The target was a thioesterase from Chloroflexota.

Target sequence: MASAIPTGLTHEMMATVTEDMSPPHLKGAAVLSTPAMISLMEQCALQAMLPYLDPGETTVGTEVCVTHDAALRVGQQVTIRARFQGVEGRRYVWEVEALGPDGRRIGGGTHKRAVVSLARLGGQGG

Starting binder, a 64-residue miniprotein: ERRYRVEARADFDNNEVSARIYDEDDNLIYSLRVRIRFLRDFDEVNLYFYTFFGDRFDLTFRRR

This is the structural model for those sequences.
């Protein structure tokens, strides 16, 4: 970690819900799936952390505790927000939200990430 | 080759699903808890996530 992340640092990203983000069996009434919402939240927190990492570092998700509160249809925009809460041991704690076009809460909660070295990720047993 | 142990549960009465992922040394490397509030009377939940190494885990929870 090259520098400390300021507590309360907020990062946002925007996406349009695509068919790839919906359950395959619901294509006619396709909505943002729970796992796709979580994936966007993880991406947002990772993006927020990138400027604070040392060369050769990345982050991995270690915990997601969220609610998925409302449906959002394919074609609608979602705003993902991540706000830094602090460090618990080796875990960086983020408050995450997904917001619809009118600012309606689609989901949210907490997400934790750990910093890891890319060199340590190359190990294999053979 | 990476091996993981997965513990997963669904509580459809509370619209909640959870999973814990452990590595080969039984270290907890990922945990997930999700409550889905906009679905009522659903009988199936599909979740997926990716590990750092790009491995995809697909979990399907079915009522009954």
């Amino acid at each position: 970690m090259a520098s400390a992340i300021p507590t309360g640092l907020t990062h946002e990203m925007m996406a349009t819900v695509t068919e790839d983000m919906s359950p395959p069996h619901l294509k006619g009434a396709a909505v943002l799936s729970t796992p796709a919402m979580i994936s966007l939240m993880e991406q947002c927190a990772l993006q927020a952390m990138l400027p604070y990492l040392d060369p050769g570092e990345t982050t991995v998700g270690t915990e997601v505790c969220v609610t998925h509160d409302a449906a959002l249809r394919v074609g609608q925009q979602v705003t993902i927000r991540a706000r830094f809460q602090g460090v618990e041991g080796r875990r960086y704690v983020w408050e995450v939200e997904a917001l619809g076009p009118d600012g309606r809460r689609i989901g949210g909660g907490t997400h934790k990430r750990a910093v890891v070295s890319l060199a340590r990720l190359g190990g294999q047993g053979g | 080759e990476r091996r993981y142990r997965v513990e997963a549960r669904a509580d459809f009465d509370n619209n909640e699903v959870s999973a814990r992922i452990y590595d080969e040394d039984d270290n907890l490397i990922y945990s997930l808890r999700v409550r889905i509030r906009f679905l009522r009377d659903f009988d199936e939940v599909n979740l997926y996530f990716y590990t750092f190494f790009g491995d995809r885990f697909d979990l399907t929870f079915r009522r009954r």

All structures and binding effects described here were inferred by computation, and none was observed in an experiment.

Step 1 was Leu47→Phe, on the binder's fourth strand, where leucine had rested against Thr34 in a target helix. In the model, the replacement appeared to leave the binder better at binding, and this design became the incumbent, the best so far. Phe47 reached the target's Pro35 as well as Thr34, and binder Ile36 also met Thr34. The broad ring probably covered the helix more fully, outweighing the loss of binder Arg37's salt bridge to target Asp69 and of binder Phe38's contacts with target Asp69 and Ala71.

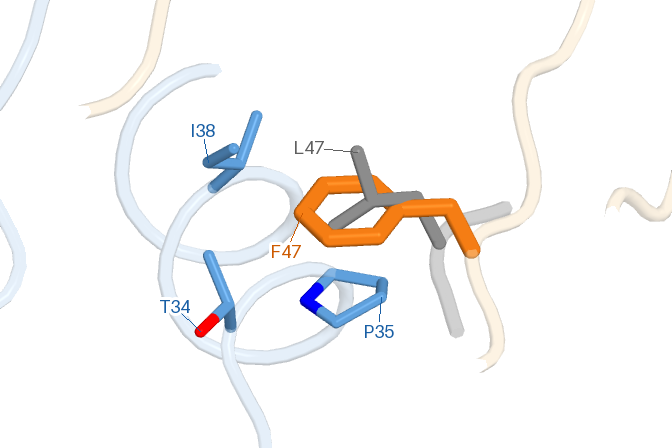
Leu47→Phe beside the target's Thr34, Pro35 and Ile38, with the old side chain gray, the new one orange and target residues blue. The close-ups each come from a single predicted structure, whose polar contacts are dashed; a bond that most other predictions lack is treated as absent in the text.

Step 2 combined Val34→Ile + Arg35→Asn + Phe42→Tyr. On the binder's third strand, Val34 had touched the target's Thr34, Val66 and Thr67, while Arg35 made backbone hydrogen bonds to Val66 and His68. Phe42, in a loop, lay against target Leu26. Incorporating the three was predicted to reduce affinity, so the incumbent stayed. Ile34 traded target Thr67 for Ile38, and the other two kept their partners. Such modest shifts did not explain the decline.

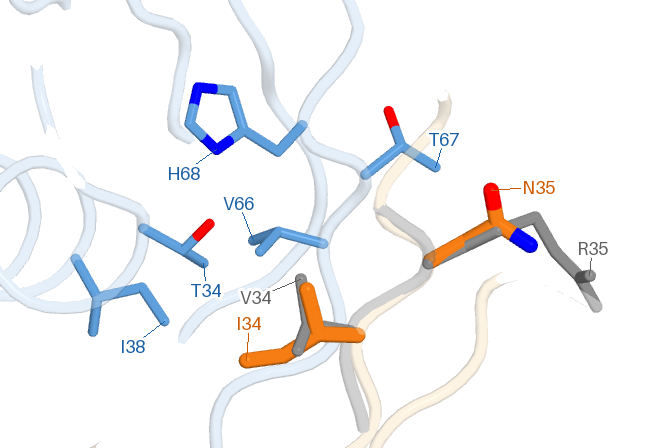
Val34→Ile and Arg35→Asn with the target's Thr34, Ile38, Val66, Thr67 and His68.

Step 3 was Ser31→Gln + Phe38→Thr + Phe47→Tyr. Ser31 had paired through its backbone with the target's Thr62 and Val64, loop residue Phe38 had leaned on His68 and Ala70, and Phe47 had covered Thr34 and Pro35. Here the replacements lowered predicted binding and were dropped. Gln31 added a hydrogen bond to target Glu63 and Tyr47 kept both neighbors, but Thr38 had no lasting contact. Losing that ring was a plausible cost, though the hydroxyl at 47 could also have contributed.

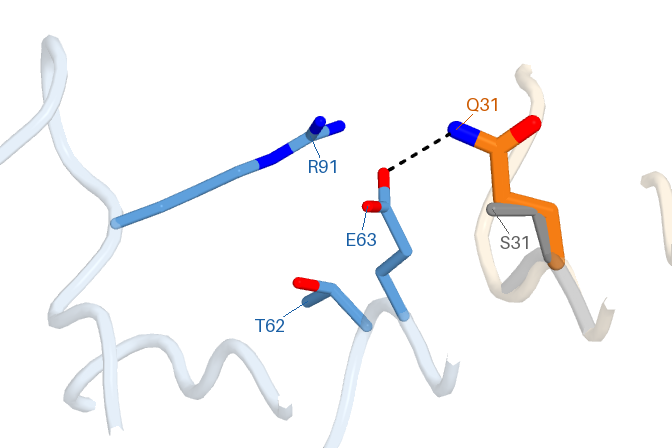
Ser31→Gln near the target's Thr62, Glu63 and Arg91.

Step 4 changed the third strand with Tyr30→Phe + Leu32→Glu + Ile36→Met. Tyr30 had hydrogen-bonded to the target's Glu42 and touched Gly61, Thr62 and Val64; Leu32 had met Val64, and Ile36 had met Thr34 and His68. Under these replacements, computed affinity went down, and the incumbent stood. Phe30 lacked the hydrogen bond, Met36 lost target His68, and Glu32 put a carboxylate against target Val64. A charge on that nonpolar surface was probably costly, although it was not tested alone.

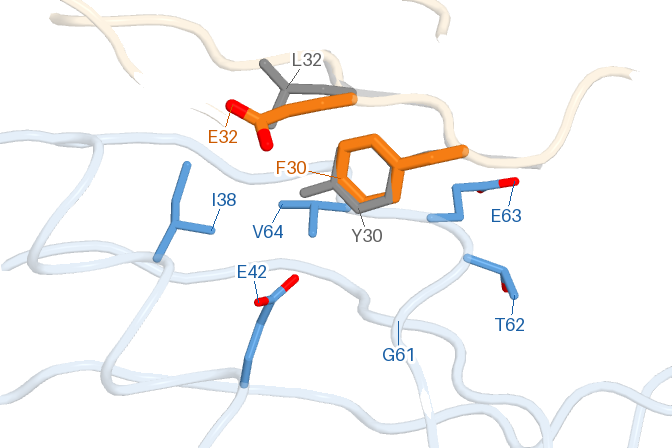
Tyr30→Phe and Leu32→Glu among the target's Ile38, Glu42 and Gly61 to Val64.

Step 5 was Ile29→Thr + Tyr30→Leu + Arg33→Lys, on the same strand. Ile29 had only grazed the target's Gly61 and Thr62, which Tyr30 covered along with Val64 while bonding to Glu42. Arg33 had backbone bonds to target Val64 and Val66 and lay against Cys65. The predicted interface was likely worse than the incumbent's, and the set was discarded. Thr29 and Lys33 behaved like their predecessors, but Leu30 retained only target Thr62, suggesting that an aromatic ring suited this flat stretch better.

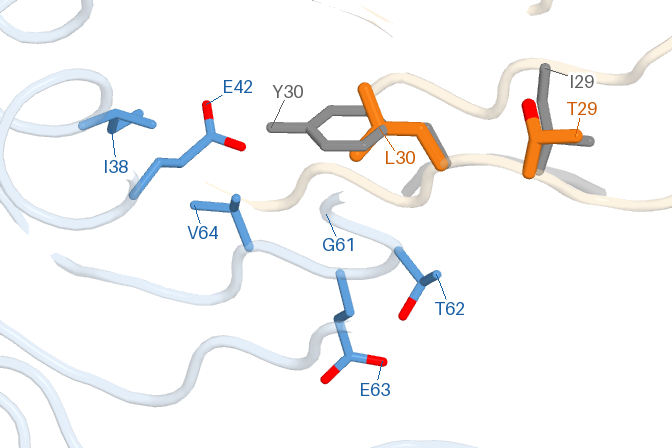
Tyr30→Leu and Ile29→Thr with the target's Ile38, Glu42 and Gly61 to Val64.

Step 6 joined Arg20→Asp + Asn46→Thr + Phe52→Pro. Arg20, on the second strand, had no stable target contact. Asn46, on the fourth, had touched the target's His25, and loop residue Phe52 had spanned Val60, Val116 and Leu121. In the model, the binder appeared no better or worse at binding, so the incumbent remained. Asp20 stayed clear of the target, Thr46 just brushed its Pro35, and Pro52 kept only its Val60. The phenylalanine's wider reach was apparently dispensable, unless the other replacements compensated.

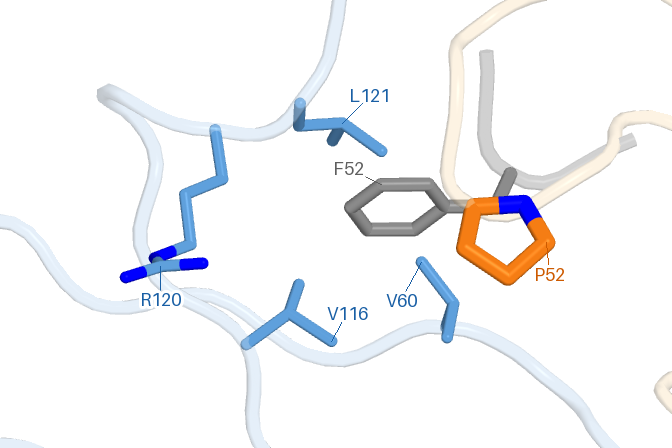
Phe52→Pro facing the target's Val60, Val116, Arg120 and Leu121.

Step 7 tried Ser31→Trp alone, where serine had made backbone bonds to the target's Thr62 and Val64. Incorporating tryptophan was expected to reduce affinity, and it was not kept. Trp31 preserved the bonds and lay against target Glu63, but binder Tyr30 lost target Val64 and binder Val34 lost target Thr34. The bulky ring may have been a poor neighbor for an acid and shifted the strand, at a cost that the returning salt bridge from binder Arg37 to target Asp69 did not cover.

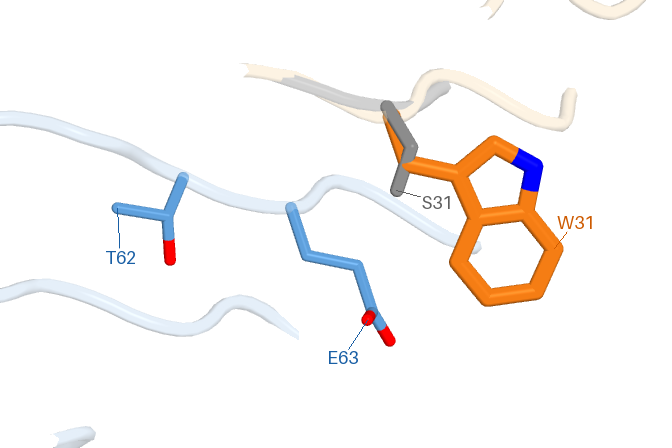
Ser31→Trp next to the target's Thr62 and Glu63.

Step 8 was Ile29→His, at a third-strand position that had only skimmed the target's Gly61 and Thr62. Here histidine lowered modelled binding, and isoleucine stayed. His29 made the same faint contacts, so the interface offered no explanation. Isoleucine, a β-branched residue, may simply have supported the binder's strand better.

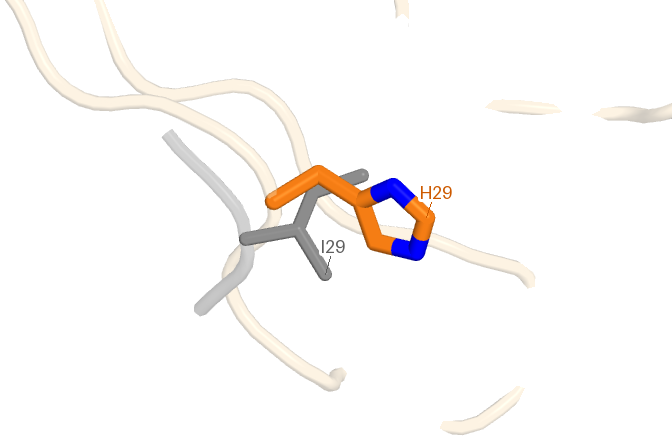
Ile29→His, with no target residue close enough to be drawn.

Step 9 was Phe47→Val, at the ring that sat on the target's Thr34 and Pro35. Under this replacement, predicted affinity went down sharply, and the incumbent was retained. Val47 hardly reached target Pro35 and no longer met Thr34, which binder Val34 also lost. Valine was probably too short to bridge the gap between the binder's sheet and the target's helix. The salt bridge from binder Arg37 to target Asp69 reappeared, again without rescuing the design.

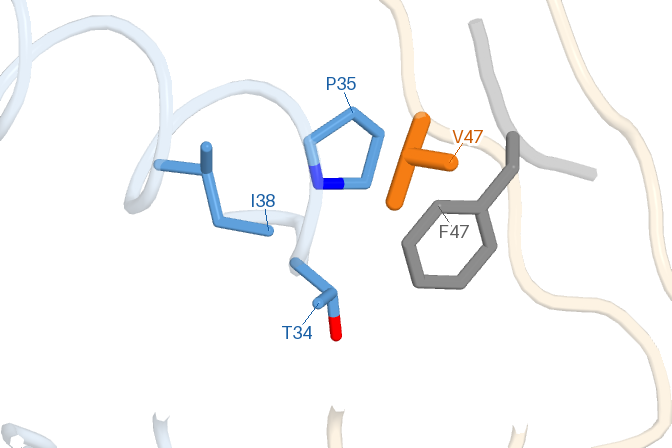
Phe47→Val opposite the target's Thr34, Pro35 and Ile38.

Step 10 combined Arg37→Pro + Phe47→Ile + Phe52→Ala. Arg37, just past the third strand, had a backbone bond to the target's His68 and touched Asp69. Phe47 had covered target Thr34 and Pro35, and Phe52 had reached Val60, Val116 and Leu121. The computed interface was likely far worse than the incumbent's, and all three were rejected. Pro37 touched only target Thr67, Ile47 only Thr34, and Ala52 only Val60. Proline has no amide hydrogen to donate, and the lost backbone bond probably compounded the loss of the ring at 47.

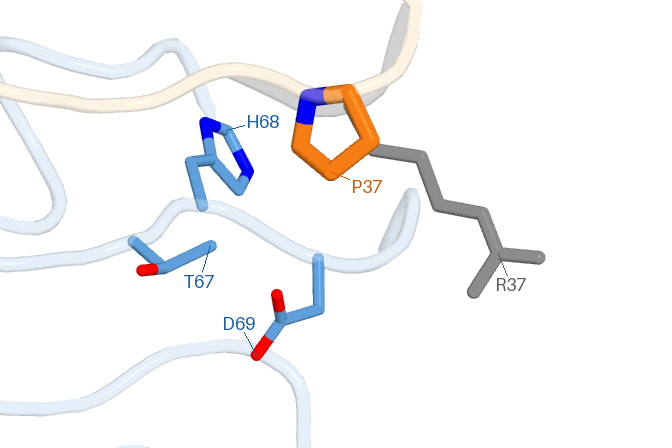
Arg37→Pro beside the target's Thr67, His68 and Asp69.

Step 11 was Arg37→Trp, replacing the side chain next to the target's Asp69 at the residue whose backbone bonded to His68. In the model, this appeared to leave the binder worse at binding, so arginine was kept. Trp37 held the backbone bond and touched target His68, Asp69 and Ala70, but binder Ile36 lost His68 and binder Phe38 lost Ala70. The indole seemed to displace its neighbors, and it also removed a positive charge beside an acid.

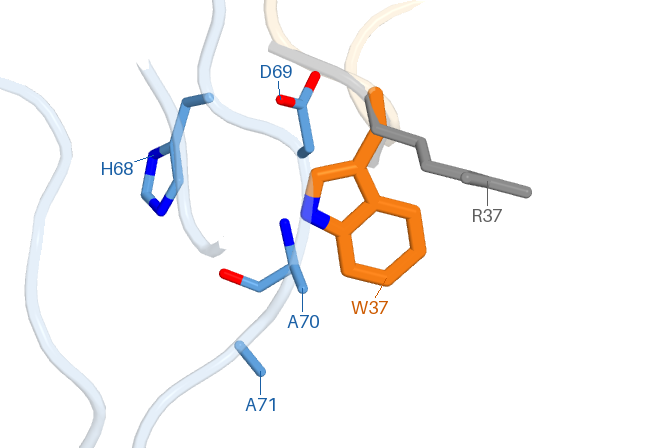
Arg37→Trp against the target's His68, Asp69, Ala70 and Ala71.

Step 12 was Arg33→Asn + Phe52→Val + Phe53→Arg. Arg33 had paired with the target's Val64 and Val66 and touched Cys65, Phe52 had met Val60, Val116 and Leu121, and its loop neighbor Phe53 had no persistent contact. Incorporating these was not predicted to alter affinity appreciably, and the incumbent held. Asn33 kept arginine's contacts, Val52 kept target Val60, and Arg53 grazed target Leu121. Binder Leu28 and Ser31 gained hydrogen bonds to target Arg91 and Glu63 respectively, perhaps offsetting losses that included binder Tyr30's bond to target Glu42.

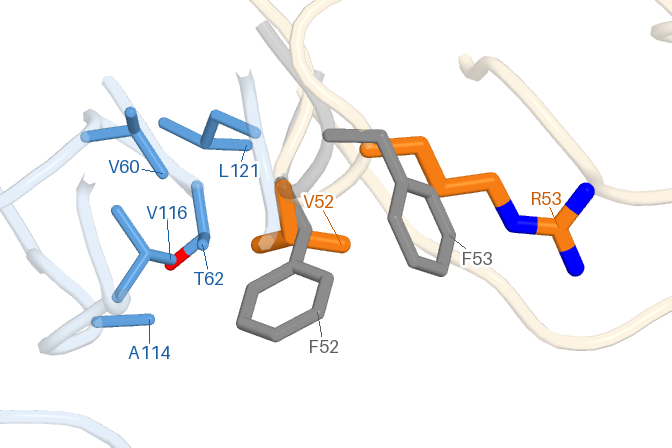
Phe52→Val and Phe53→Arg near the target's Val60, Thr62, Ala114, Val116 and Leu121, with the old binder overlaid on the new pose.

Step 13 brought together Tyr30→Phe + Ser31→Arg + Phe52→Pro. Tyr30 had bonded to the target's Glu42 and covered Gly61, Thr62 and Val64; Ser31 had paired with Thr62 and Val64; Phe52 had spanned Val60, Val116 and Leu121. Here the combination raised predicted binding and became the incumbent. Phe30 kept target Gly61 and Thr62, Pro52 kept Val60, and Arg31 preserved the pairing while lying against Glu63. Binder Leu28 gained a backbone bond to target Arg91, binder Arg37 regained its salt bridge, and binder Val45 took over target Pro35 from binder Tyr48. A positive charge beside Glu63 plausibly helped, but no replacement was isolated. The tyrosine hydroxyl was evidently not essential.

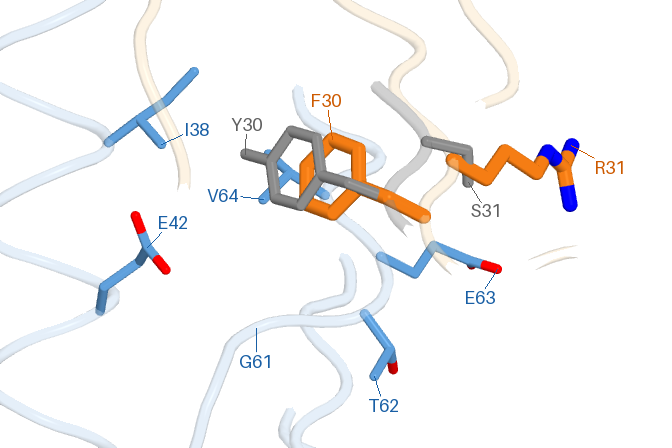
Tyr30→Phe and Ser31→Arg with the target's Ile38, Glu42 and Gly61 to Val64.

Step 14 was Ala10→Gly + Glu16→Arg + Tyr48→Ser, on the binder's first, second and fourth strands. None of the three had a regular target contact in the incumbent. Under these replacements, computed affinity went up, and all were carried forward. Ser48 came only faintly into contact with target Glu42, and the other two remained clear, while binder Phe42 settled against target Pro23 and Leu26. The benefit was probably indirect, perhaps a change in how the sheet sat, and could not be assigned to one replacement.

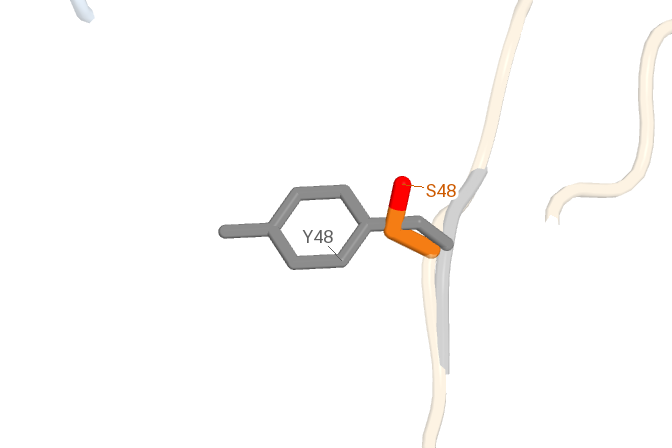
Tyr48→Ser, with no target residue near enough to appear.

Step 15 was Leu32→Ile + Phe47→Tyr + Phe49→Leu. Leu32 had touched the target's Val64. On the fourth strand, Phe47 had by then covered target Thr34, Pro35 and Ile38, and Phe49 had covered Ile38 and Glu42. The modelled interface was likely far worse than the incumbent's, and the set was abandoned. Ile32 kept its contact, but Tyr47 left target Thr34 and Pro35, retaining Ile38 and hydrogen-bonding to Glu42, and Leu49 lost steady contact. That bond and a new salt bridge from binder Arg31 to target Glu63 apparently could not replace two rings seated on the helix.

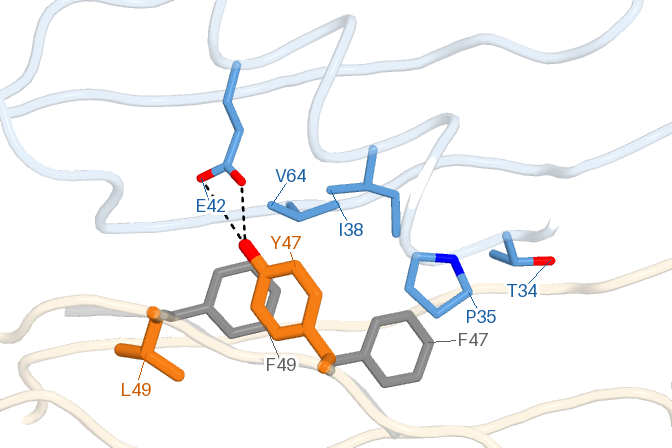
Phe47→Tyr and Phe49→Leu with the target's Thr34, Pro35, Ile38, Glu42 and Val64.

Step 16 combined Leu28→Ile + Arg31→Gln + Arg35→Leu. Loop residue Leu28 had a backbone bond to the target's Arg91. Arg31 had paired with target Thr62 and Val64 and touched Glu63, and Arg35 had paired with Val66 and His68 and touched Thr67. In the model, the binder appeared to bind about as well as before, and the incumbent stayed. Every backbone bond survived, Gln31 hydrogen-bonded to target Glu63, and Leu35 still met Thr67. These positions seemed to work mainly through the main chain, with a neutral polar partner for Glu63 apparently acceptable.

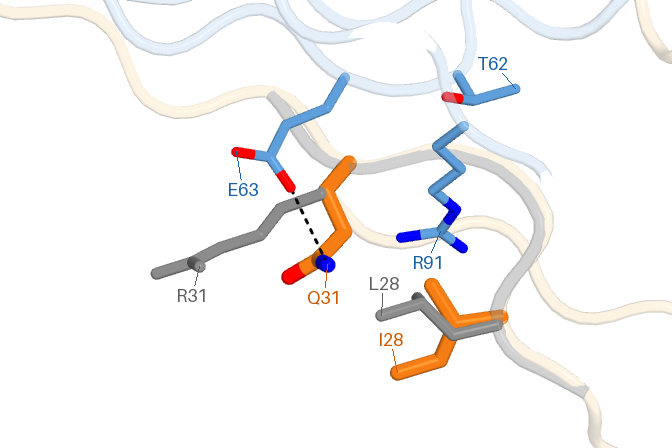
Arg31→Gln and Leu28→Ile near the target's Thr62, Glu63 and Arg91.

Step 17 was Val34→Tyr + Asn46→Trp + Pro52→His. Val34 had touched the target's Val66, Asn46 had lightly brushed Pro35, and Pro52 had rested on Val60. Incorporating the three was expected to reduce affinity greatly, and none was kept. Tyr34 added target Thr34 and Ile38, Trp46 reached Pro23, Pro24 and Pro35, and His52 added Val116. However, binder Phe47 lost target Thr34 and Pro35, and binder Ile36 lost Thr34. The large newcomers at 34 and 46 probably crowded Phe47 out of its place on the helix.

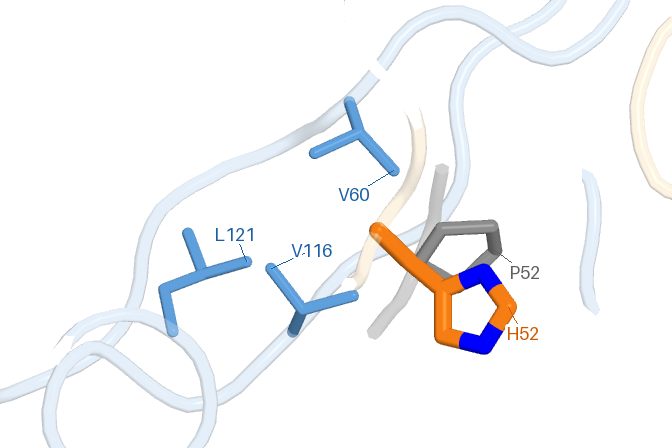
Pro52→His facing the target's Val60, Val116 and Leu121.

Step 18 was Phe30→Met + Arg37→Met + Phe38→Leu. Phe30 had lain on the target's Gly61 and Thr62, Arg37 had bonded to His68 and touched Asp69, and Phe38 had leaned on His68 and Ala70. Here the replacements lowered computed binding, leaving the incumbent in place. Met30 shifted to target Thr62, Glu63 and Val64, and Met37 kept its contacts without the charge. Leu38 had no lasting contact, and binder Phe49 came off target Ile38 and Glu42. The loss of aromatic contact at several sites was the likeliest cause.

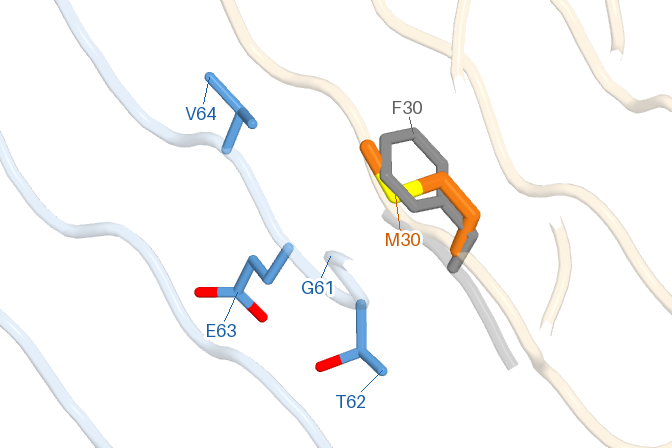
Phe30→Met along the target's Gly61, Thr62, Glu63 and Val64.

The best design overall came from step 14 and carried Ala10→Gly + Glu16→Arg + Tyr30→Phe + Ser31→Arg + Leu47→Phe + Tyr48→Ser + Phe52→Pro. It was predicted to bind far better than the starting binder, with a confidently modelled interface.

Final binder: ERRYRVEARGDFDNNRVSARIYDEDDNLIFRLRVRIRFLRDFDEVNFSFYTPFGDRFDLTFRRR

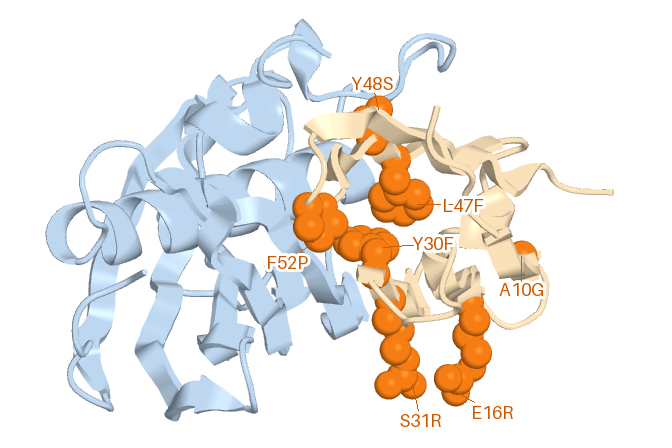
The whole final complex, with the target pale blue, the binder pale orange and the side chains that differ from the start as orange spheres.

The predictions favored a binder that paired its backbone, at positions 31, 33, 35 and 37, with the target's stretch from Thr62 to His68, and laid nonpolar side chains over the helix bearing Thr34, Pro35 and Ile38. Phenylalanine at binder position 47 had the clearest support, beating leucine and, by a wide margin, valine. Combined replacements also pointed to aromatic rings at binder positions 30, 38 and 49, facing the target's Gly61 and Thr62, His68 and Ala70, and Ile38 and Glu42, respectively. The favored binder kept Ile29, moderate nonpolar residues at 32, 34 and 36, arginine or glutamine at 31 beside target Glu63, and arginine at 37 beside target Asp69. Its positions 33, 35 and 52 appeared tolerant.

The predictions went against tryptophan at binder positions 31 and 37, histidine at 29 and a short side chain at 47. With less certainty, they also disfavored proline at 37, an acid at 32, tyrosine at 47 and large rings at 34 and 46. Extra contacts or salt bridges did not make up for unseating the phenylalanines from the target's helix.